The target is the T6SS immunity protein Tdi1 C-terminal domain-containing protein, from bacteria.

Target sequence: MSLTWNELTIRFDHIEREKLVEDWQWLVGSALPILITSVGDAFLQTASGEIYWLITGSGEFEKVADSYEDFQSKLQDNELVNEWFLIPVVAQLKELGVNLVDGKLYGFKQLPVLGGAYEPENYELSDIEVYFAMSGQINLKIKDIPDGTQVNFTITD

Starting minibinder: NIEEKKRELKERFKNFPGVEEDKDGKLHFQVNIHRRKPGDDDDDDDEKKEVDLNFEFRFKDDDQ

Predicted starting complex, target first:
């Protein structure tokens, strides 16, 4: 398997950092994105310099490094990179002919928190801003609903 | 623009498994909440509860 960093990350220079994660502010506070994965996750840096992994599929925000330097060191660990960037899934999406284009990422058709699988068939090319807004707003809405709860959603325009 | 983003979201949710659209254009579906990371094992069901949620996506218009 031969994947490059261009295939594992999403450029977001054209999007203001606060705006990109504004629908996640309820969870991430003042932390700002430093890297977006091609599978719709993000790494954010806090004001103190710590790095957190925003797991958009489940609405979780996990500390992964004490500093940017520590984070860069951990990016050399193949096991962590496999986990953080879902390399097997990205490779399978490429084999299926689903290739990244500017402004898009591999977003979930059905968020894992809502029952979707972390499998290639549950991903689709998605607008970066739309995906972060959708995943943030859904996870906010359900943040106090415990696992095992059956939810009847009604989505309105 | 905002209308294009809302249209994209509606199209994504129309393809959601089990989703139904009513005559007013509202989308309805039922899910079980389960928070897990990639690679975590699926847990057995917790005690079931049922709630109803009404939801509207919001997009801030910075160009207004």
């Amino acid at each position: 398997m031969s994947l490059t960093w261009n295939e594992l990350t999403i450029r977001f220079d054209h999007i203001e950092r606060e705006k990109l994660v504004e629908d996640w502010q309820w969870l991430v506070g003042s932390a700002l994105p430093i890297l977006i994965t091609s599978v719709g996750d993000a790494f954010l840096q806090t004001a103190s310099g710590e790095i957190y992994w925003l797991i958009t599929g489940s609405g979780e925000f996990e500390k992964v490094a004490d500093s940017y330097e520590d984070f860069q060191s951990k990016l050399q660990d193949n096991e962590l990179v496999n986990e953080w960037f879902l390399i097997p899934v990205v490779a399978q999406l490429k084999e299926l002919g689903v290739n990244l284009v500017d402004g898009k990422l591999y977003g979930f058709k059905q968020l894992p928190v809502l029952g979707g699988a972390y499998e290639p068939e549950n991903y689709e090319l998605s607008d970066i801003e739309v995906y972060f807004a959708m995943s943030g707003q859904i996870n906010l809405k359900i943040k106090d609903i415990p696992d095992g709860t059956q939810v009847n959603f009604t989505i309105t325009d | 623009n905002i209308e294009e983003k809302k249209r994209e979201l509606k199209e994504r949710f129309k393809n959601f498994p089990g989703v139904e659209e009513d005559k007013d254009g509202k989308l309805h579906f039922q899910v079980n909440i389960h928070r897990r990371k990639p690679g975590d094992d699926d847990d057995d069901d917790d005690e079931k509860k049922e709630v109803d949620l009404n939801f509207e996506f919001r997009f801030k218009d910075d160009d207004q």

Every structure and binding outcome here is a prediction from a modeled interface, and none has been measured.

The first mutant, E8Q/R36L, has almost no predicted effect on binding. Binder helix residue 8 only grazes the target as either Glu or Gln. Loop residue Arg36 hydrogen bonds with target Gly116 and Tyr118, while Leu36 makes no lasting contact, so those bonds appear dispensable. The starting design remains the incumbent, the best so far.

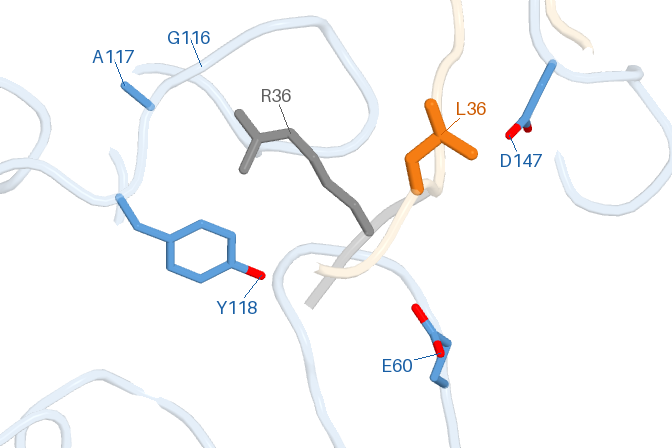
R36L near target Gly116 and Tyr118, with the old side chain gray, the new one orange and target residues blue. Here and below, any dashes link polar atoms that lie close in one sampled model; some don't hold up in repeat predictions, and the text doesn't count them.

With I33L/H34R/F55M, the predicted affinity rises. On the binder's second strand, Leu33 keeps isoleucine's packing against target Ile142 and Val151 and also reaches Ile145. Arg34 retains the backbone bond to target Val113, and Met55, on the third strand, meets target Gln137, Ile138 and Lys141 just as Phe did. Fuller hydrophobic packing at 33 is a plausible cause, though the three mutations are not separated. All are carried forward in the new incumbent.

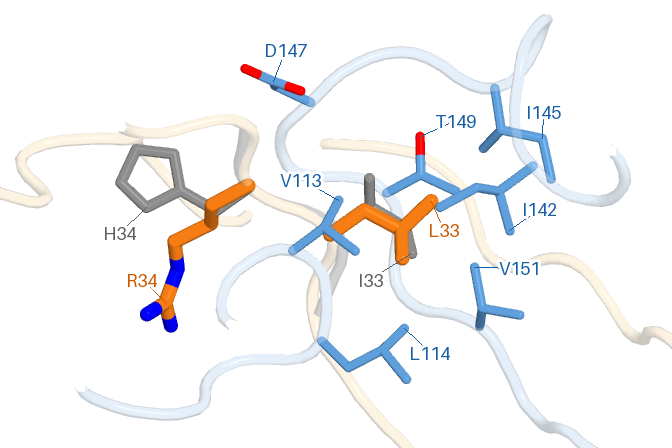
I33L and H34R with target Val113, Ile142, Ile145 and Val151.

On this prediction, L9D/L33M would make binding much weaker. The binder's helical Leu9 rests on target Val130 and Met134, and the shorter, charged Asp loses Met134. Met33 picks up target Val113 and Thr149 but gives up Ile145. A carboxylate against a greasy patch is probably costly, although the change at 33 may share the blame.

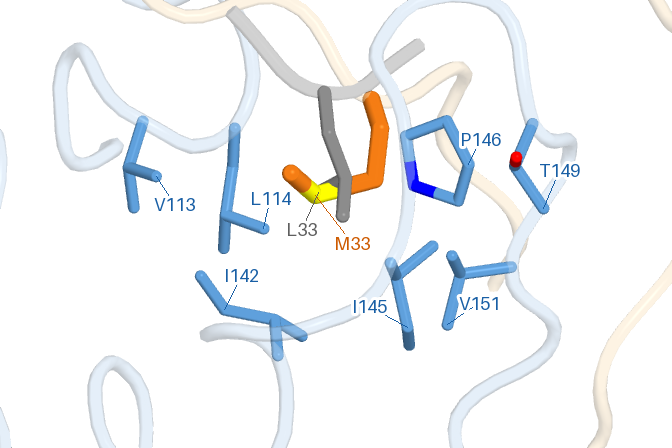
L33M among target Val113, Ile142, Ile145, Thr149 and Val151.

Following R36K/K48D, modeled binding is essentially unaltered, and the incumbent stays. Binder Lys36 keeps the backbone bond to target Tyr118 but loses arginine's contacts with Pro112 and Gly116. Binder Lys48 only brushes target Gly148, and Asp48 has no stable partner. Neither loop side chain seems to contribute much.

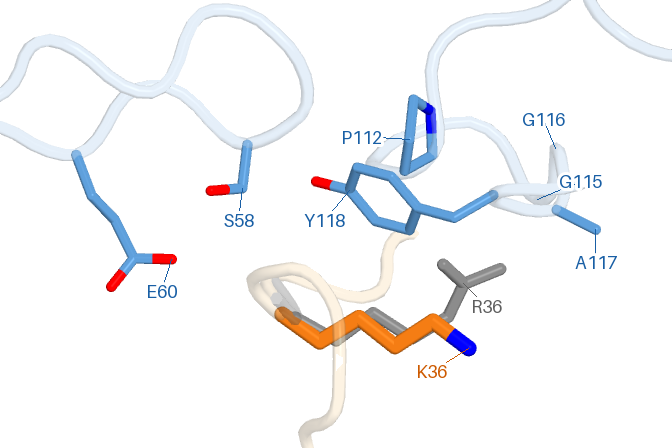
R36K near target Pro112, Gly116 and Tyr118.

The computed interaction is largely unaffected in the F16L/E50A variant. In the loop after the binder's helix, Phe16 lies against target Gln110 and Leu114, whereas Leu16 touches Lys109 and Gln110. On the third strand, Ala50 cannot make glutamate's hydrogen bond to target Asn152. Neither the ring nor that bond looks essential, but there is no gain to keep.

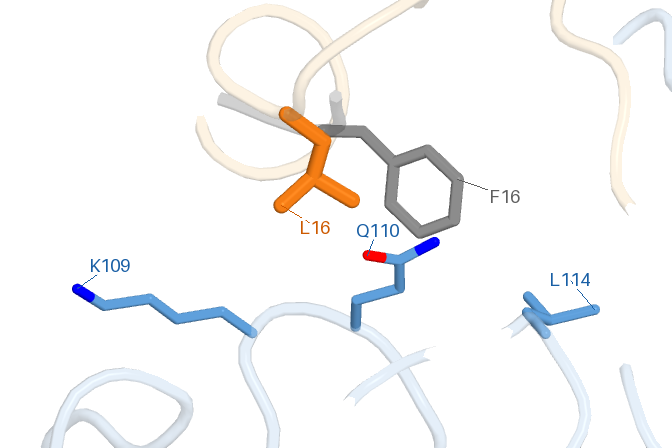
F16L beside target Lys109, Gln110 and Leu114.

F16Y/K37H is likely a wash for predicted binding. Binder Tyr16 preserves the ring's packing and adds a hydrogen bond to the backbone of target Leu111. Binder His37 trades lysine's salt bridge to target Glu62 and contact with Ile55 for a hydrogen bond to Glu60. The rearranged polar contacts bring no net advantage, so both mutations are dropped.

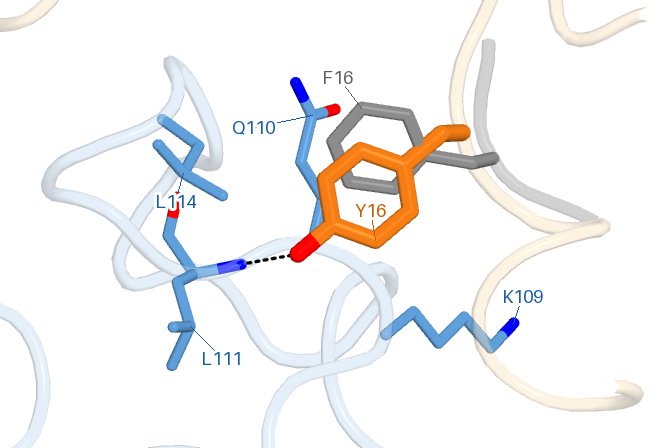
F16Y with target Gln110, Leu111 and Leu114.

The predicted effect of K5R/L27V/F29L on binding is strongly unfavorable. Binder Arg5 still touches target Val130 and adds a salt bridge to Asp127, and Val27 keeps its backbone pairing with target Ile155. The conspicuous loss is on the second strand at 29, where Phe packs against target Phe153 and Ile155 but Leu holds only the backbone bond. This suggests that strand pairing needs a large side chain to support it here, though F29L is not tested alone.

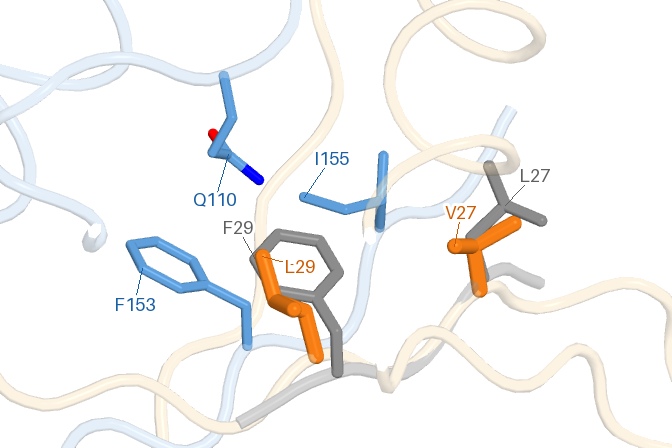
F29L and L27V beside target Phe153 and Ile155.

With F13L/R35K, the modeled affinity goes up. In the binder's loop, Arg35 hydrogen bonds to the backbone of target Ile142 and Ile145 and forms a salt bridge with Asp147. Lys35 gives up the bridge but adds a bond to the Lys143 backbone and packs on Val113 and Ile142. Its compact amine may suit the carbonyls at the end of this target helix.

Binder Leu13, meanwhile, loses phenylalanine's firm packing on target Met134 and Ile138, so its contacts offer no explanation for the gain. Neither mutation can be credited alone, and both join the incumbent.

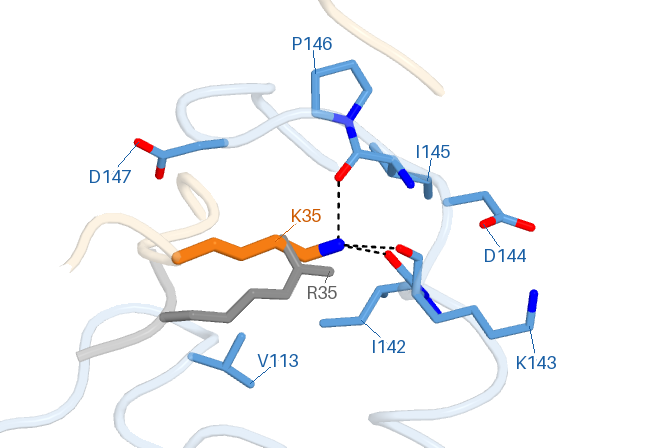
R35K with target Val113, Ile142, Lys143, Ile145 and Asp147.

V31W/E56H would make binding far weaker, on this prediction. Val31, on the binder's second strand, sits between target Leu114 and Phe153. Trp keeps Leu114 and reaches Gln110 but loses Phe153, perhaps because the indole is too bulky for that space. Binder His56 adds hydrogen bonds to the backbone of target Thr156 and Asp157, which makes Trp31 the more obvious suspect.

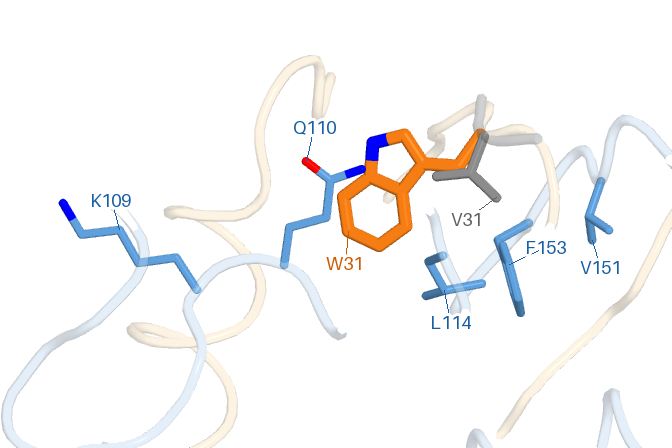
V31W among target Gln110, Leu114, Val151 and Phe153.

After K26N/K49Q, predicted binding is about the same. Binder Asn26 retains lysine's contact with target Thr156 but not Thr154. Binder Gln49 reproduces both the packing on target Thr149 and the backbone pairing with Gln150. Neither strand lysine has a salt bridge to the target to lose, which may explain the tolerance. The incumbent stands.

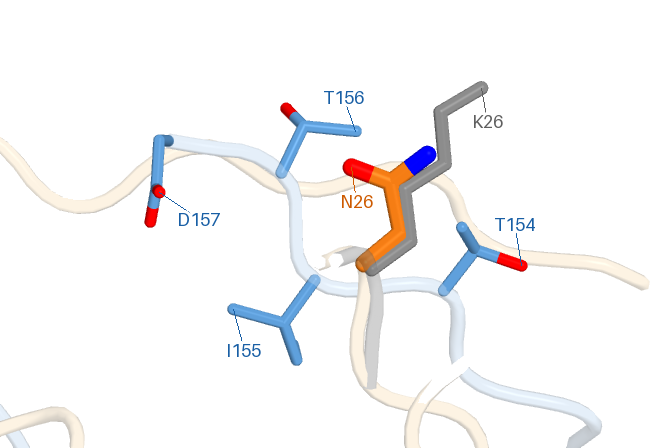
K26N next to target Thr154 and Thr156.

The modeled interaction suffers in the L9E/K37L variant. Binder residue 37 has no persistent target contact in either the incumbent or the mutant, which points to position 9. Glu9 reaches target Met134 but loses Val130. Both acidic replacements of Leu9 thus turn up in poorer mutants, consistent with a patch that prefers a hydrophobic partner.

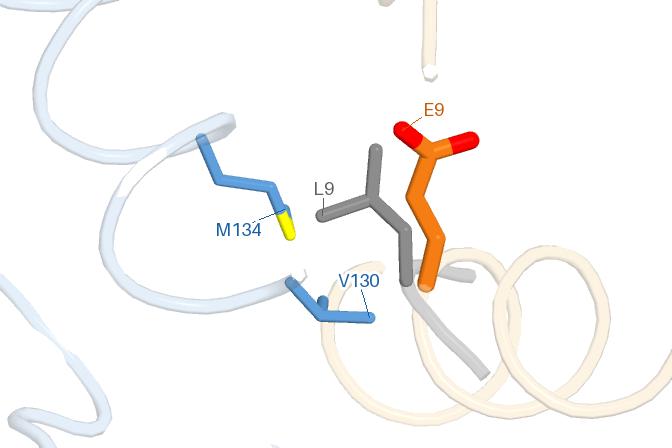
L9E against target Val130 and Met134.

H28W/F59Y/K60T is likely a major setback for predicted binding. On the binder's second strand, Trp28 still packs on target Thr154 but lacks histidine's hydrogen bond to it. In the binder's tail, Phe59 lies on target Val130 and Ala133, and Tyr59 loses both, possibly because its hydroxyl suits that nonpolar surface poorly. Binder Thr60 gains a hydrogen bond to target Glu22, evidently too little to compensate. Either loss could be responsible.

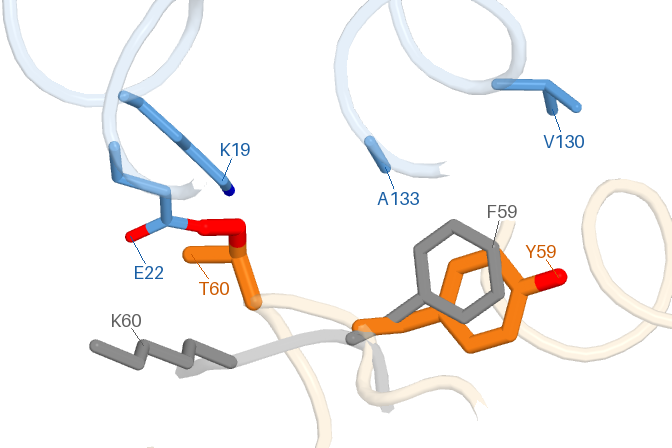
K60T and F59Y with target Glu22, Val130 and Ala133.

The computed effect of R12I/P38A/E56V on binding is roughly nil. The binder's helical Arg12 forms a salt bridge with target Glu124 and a hydrogen bond to the Leu125 backbone. Ile12 gives these up and packs on Val130, so hydrophobic contact may be standing in for polar contact. Binder residue 38 stays clear of the target, and Val56 touches target Thr156 where Glu touched Asp157. None is retained.

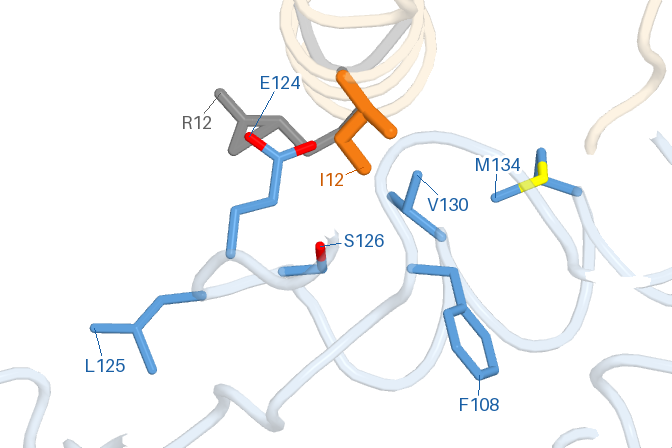
R12I near target Glu124, Leu125, Ser126 and Val130.

With G39K/D46P, the predicted affinity stays about where it was. Both positions lie in the long loop between the binder's second and third strands, and neither engages the target consistently before or after mutation. That probably explains why such drastic substitutions leave the incumbent in place.

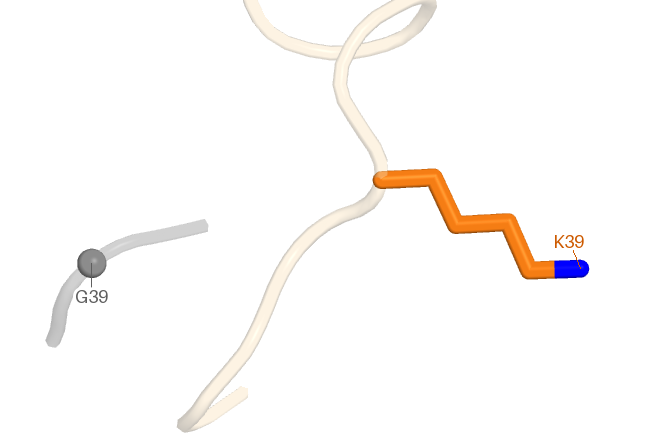
G39K with the old binder laid onto the new pose and no target residue close enough to draw.

By this prediction, P17L/H28K would weaken binding sharply. Binder Pro17 packs on target Gln110, which Leu hardly reaches, and removing the proline may also loosen the loop. Binder Lys28, like Trp28 earlier, touches target Thr154 without hydrogen bonding to it. Losing that bond in two much poorer mutants suggests His28 matters, although other mutations accompany it both times.

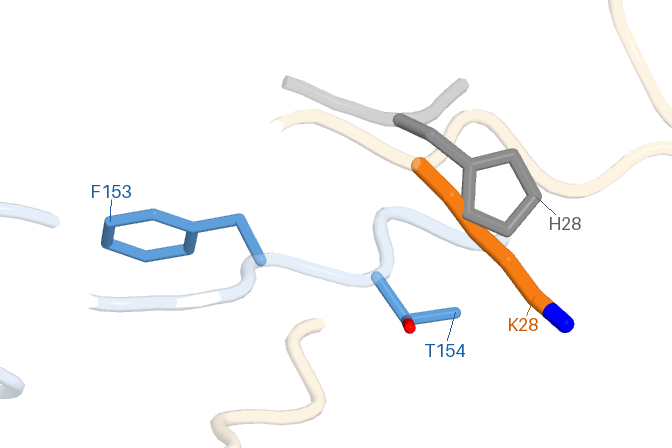
H28K beside target Phe153 and Thr154.

Following F16Y/Q30Y, computed binding is little changed. Binder Tyr16 again bonds to the backbone of target Leu111, and again the mutant is no better. On the second strand, Tyr30 replaces glutamine's hydrogen bonds to target Gln150 and Asn152 with packing against the same residues. This polar face of the sheet seems to accept either arrangement, and the incumbent holds.

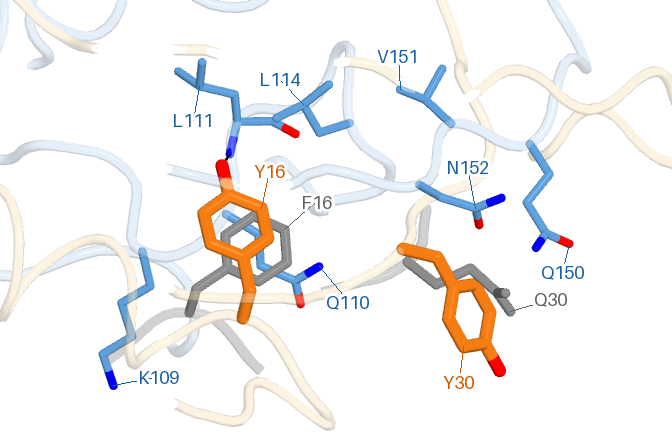
F16Y and Q30Y with target Gln110, Leu111, Leu114, Gln150 and Asn152.

The predicted interaction suffers badly in the D46P/E56P/R58K variant. Binder Pro46 has no steady contact and was tolerated earlier, while Lys58 keeps arginine's backbone bond to target Gln137. Pro56 loses glutamate's packing on target Asp157, but so did the tolerated Val56. The likelier trouble is proline's rigid backbone just past the binder's third strand, between the hydrophobic contacts of Met55 and Phe57.

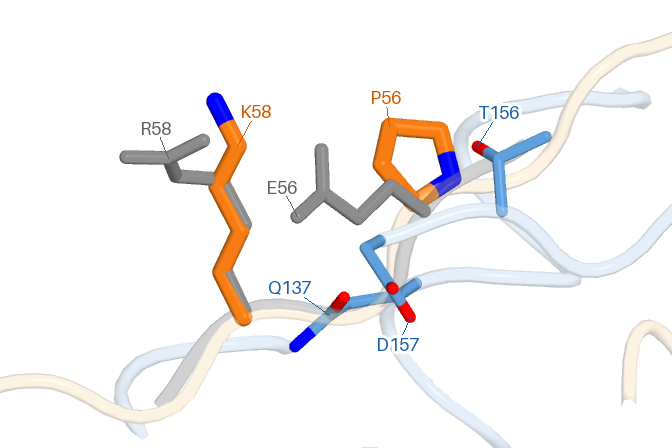
E56P and R58K near target Gln137, Thr156 and Asp157.

K5E/N32R is likely a setback for modeled binding. The binder's helical Lys5 forms a salt bridge with target Glu129, and Glu5 puts a like charge there instead. Binder Arg32 gains hydrogen bonds to target Gly148 and Gln150, which Asn only skims. Charge repulsion is the simplest reading, though the added bonds do not prove Arg32 harmless.

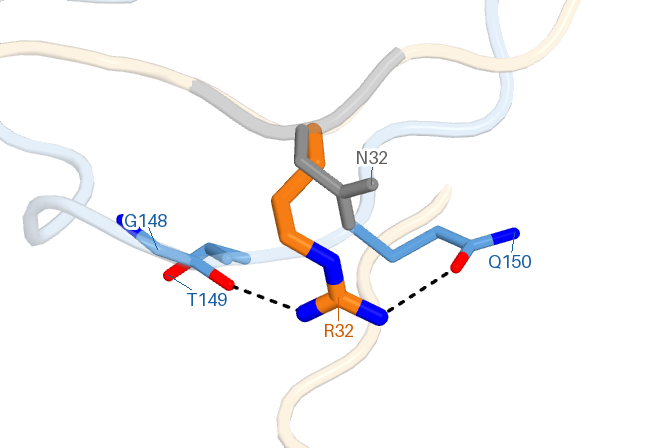
N32R with target Gly148, Thr149 and Gln150.

The best design overall is therefore the incumbent carrying F13L/I33L/H34R/R35K/F55M. It is predicted to bind far better than the start, with a confidently modeled interface.

Final sequence: NIEEKKRELKERLKNFPGVEEDKDGKLHFQVNLRKRKPGDDDDDDDEKKEVDLNMEFRFKDDDQ

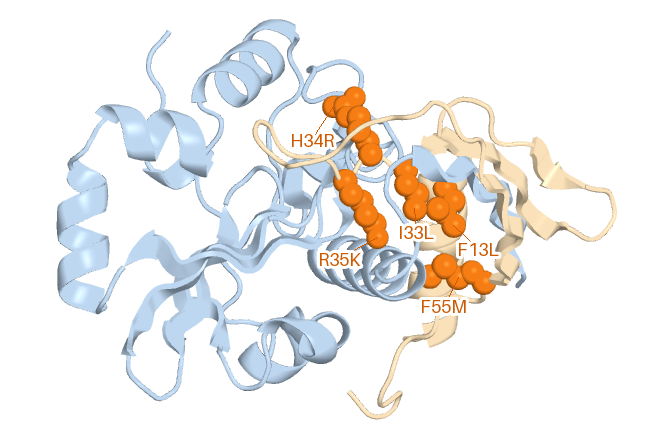
The final complex, with the target pale blue, the binder pale orange and side chains that differ from the start as orange spheres.

The predictions favor a binder that pairs its second and third strands along both sides of the target strand running from Gly148 to Thr156, supported by well-fitted hydrophobic side chains. On the binder, that means Phe29 against target Phe153 and Ile155, a compact Val31 between Leu114 and Phe153, and Leu33 reaching Ile142, Ile145 and Val151. Binder Leu53, Met55 and Phe57 continue the packing along the target helix from Met134 to Lys141, though Leu53 and Phe57 are never varied.

Around that core, the models favor nonpolar binder residues, Leu9 and Phe59, on the patch formed by target Val130, Ala133 and Met134. The preferred polar partners are binder Lys5 opposite target Glu129, His28 bonding to Thr154, and Lys35 meeting the backbone carbonyls at the end of the target helix. Binder positions 12, 16, 26, 30, 49 and 50 and much of the long loop appear tolerant, and extra hydrogen bonds there do not reliably help.

The changes to avoid, by these predictions, are acids at binder positions 5 and 9, a smaller side chain at 29, a bulky one at 31, proline at 56, and replacements that lose the His28 hydrogen bond or the Phe59 packing. Each of these preferences is inferred from mutants carrying more than one change.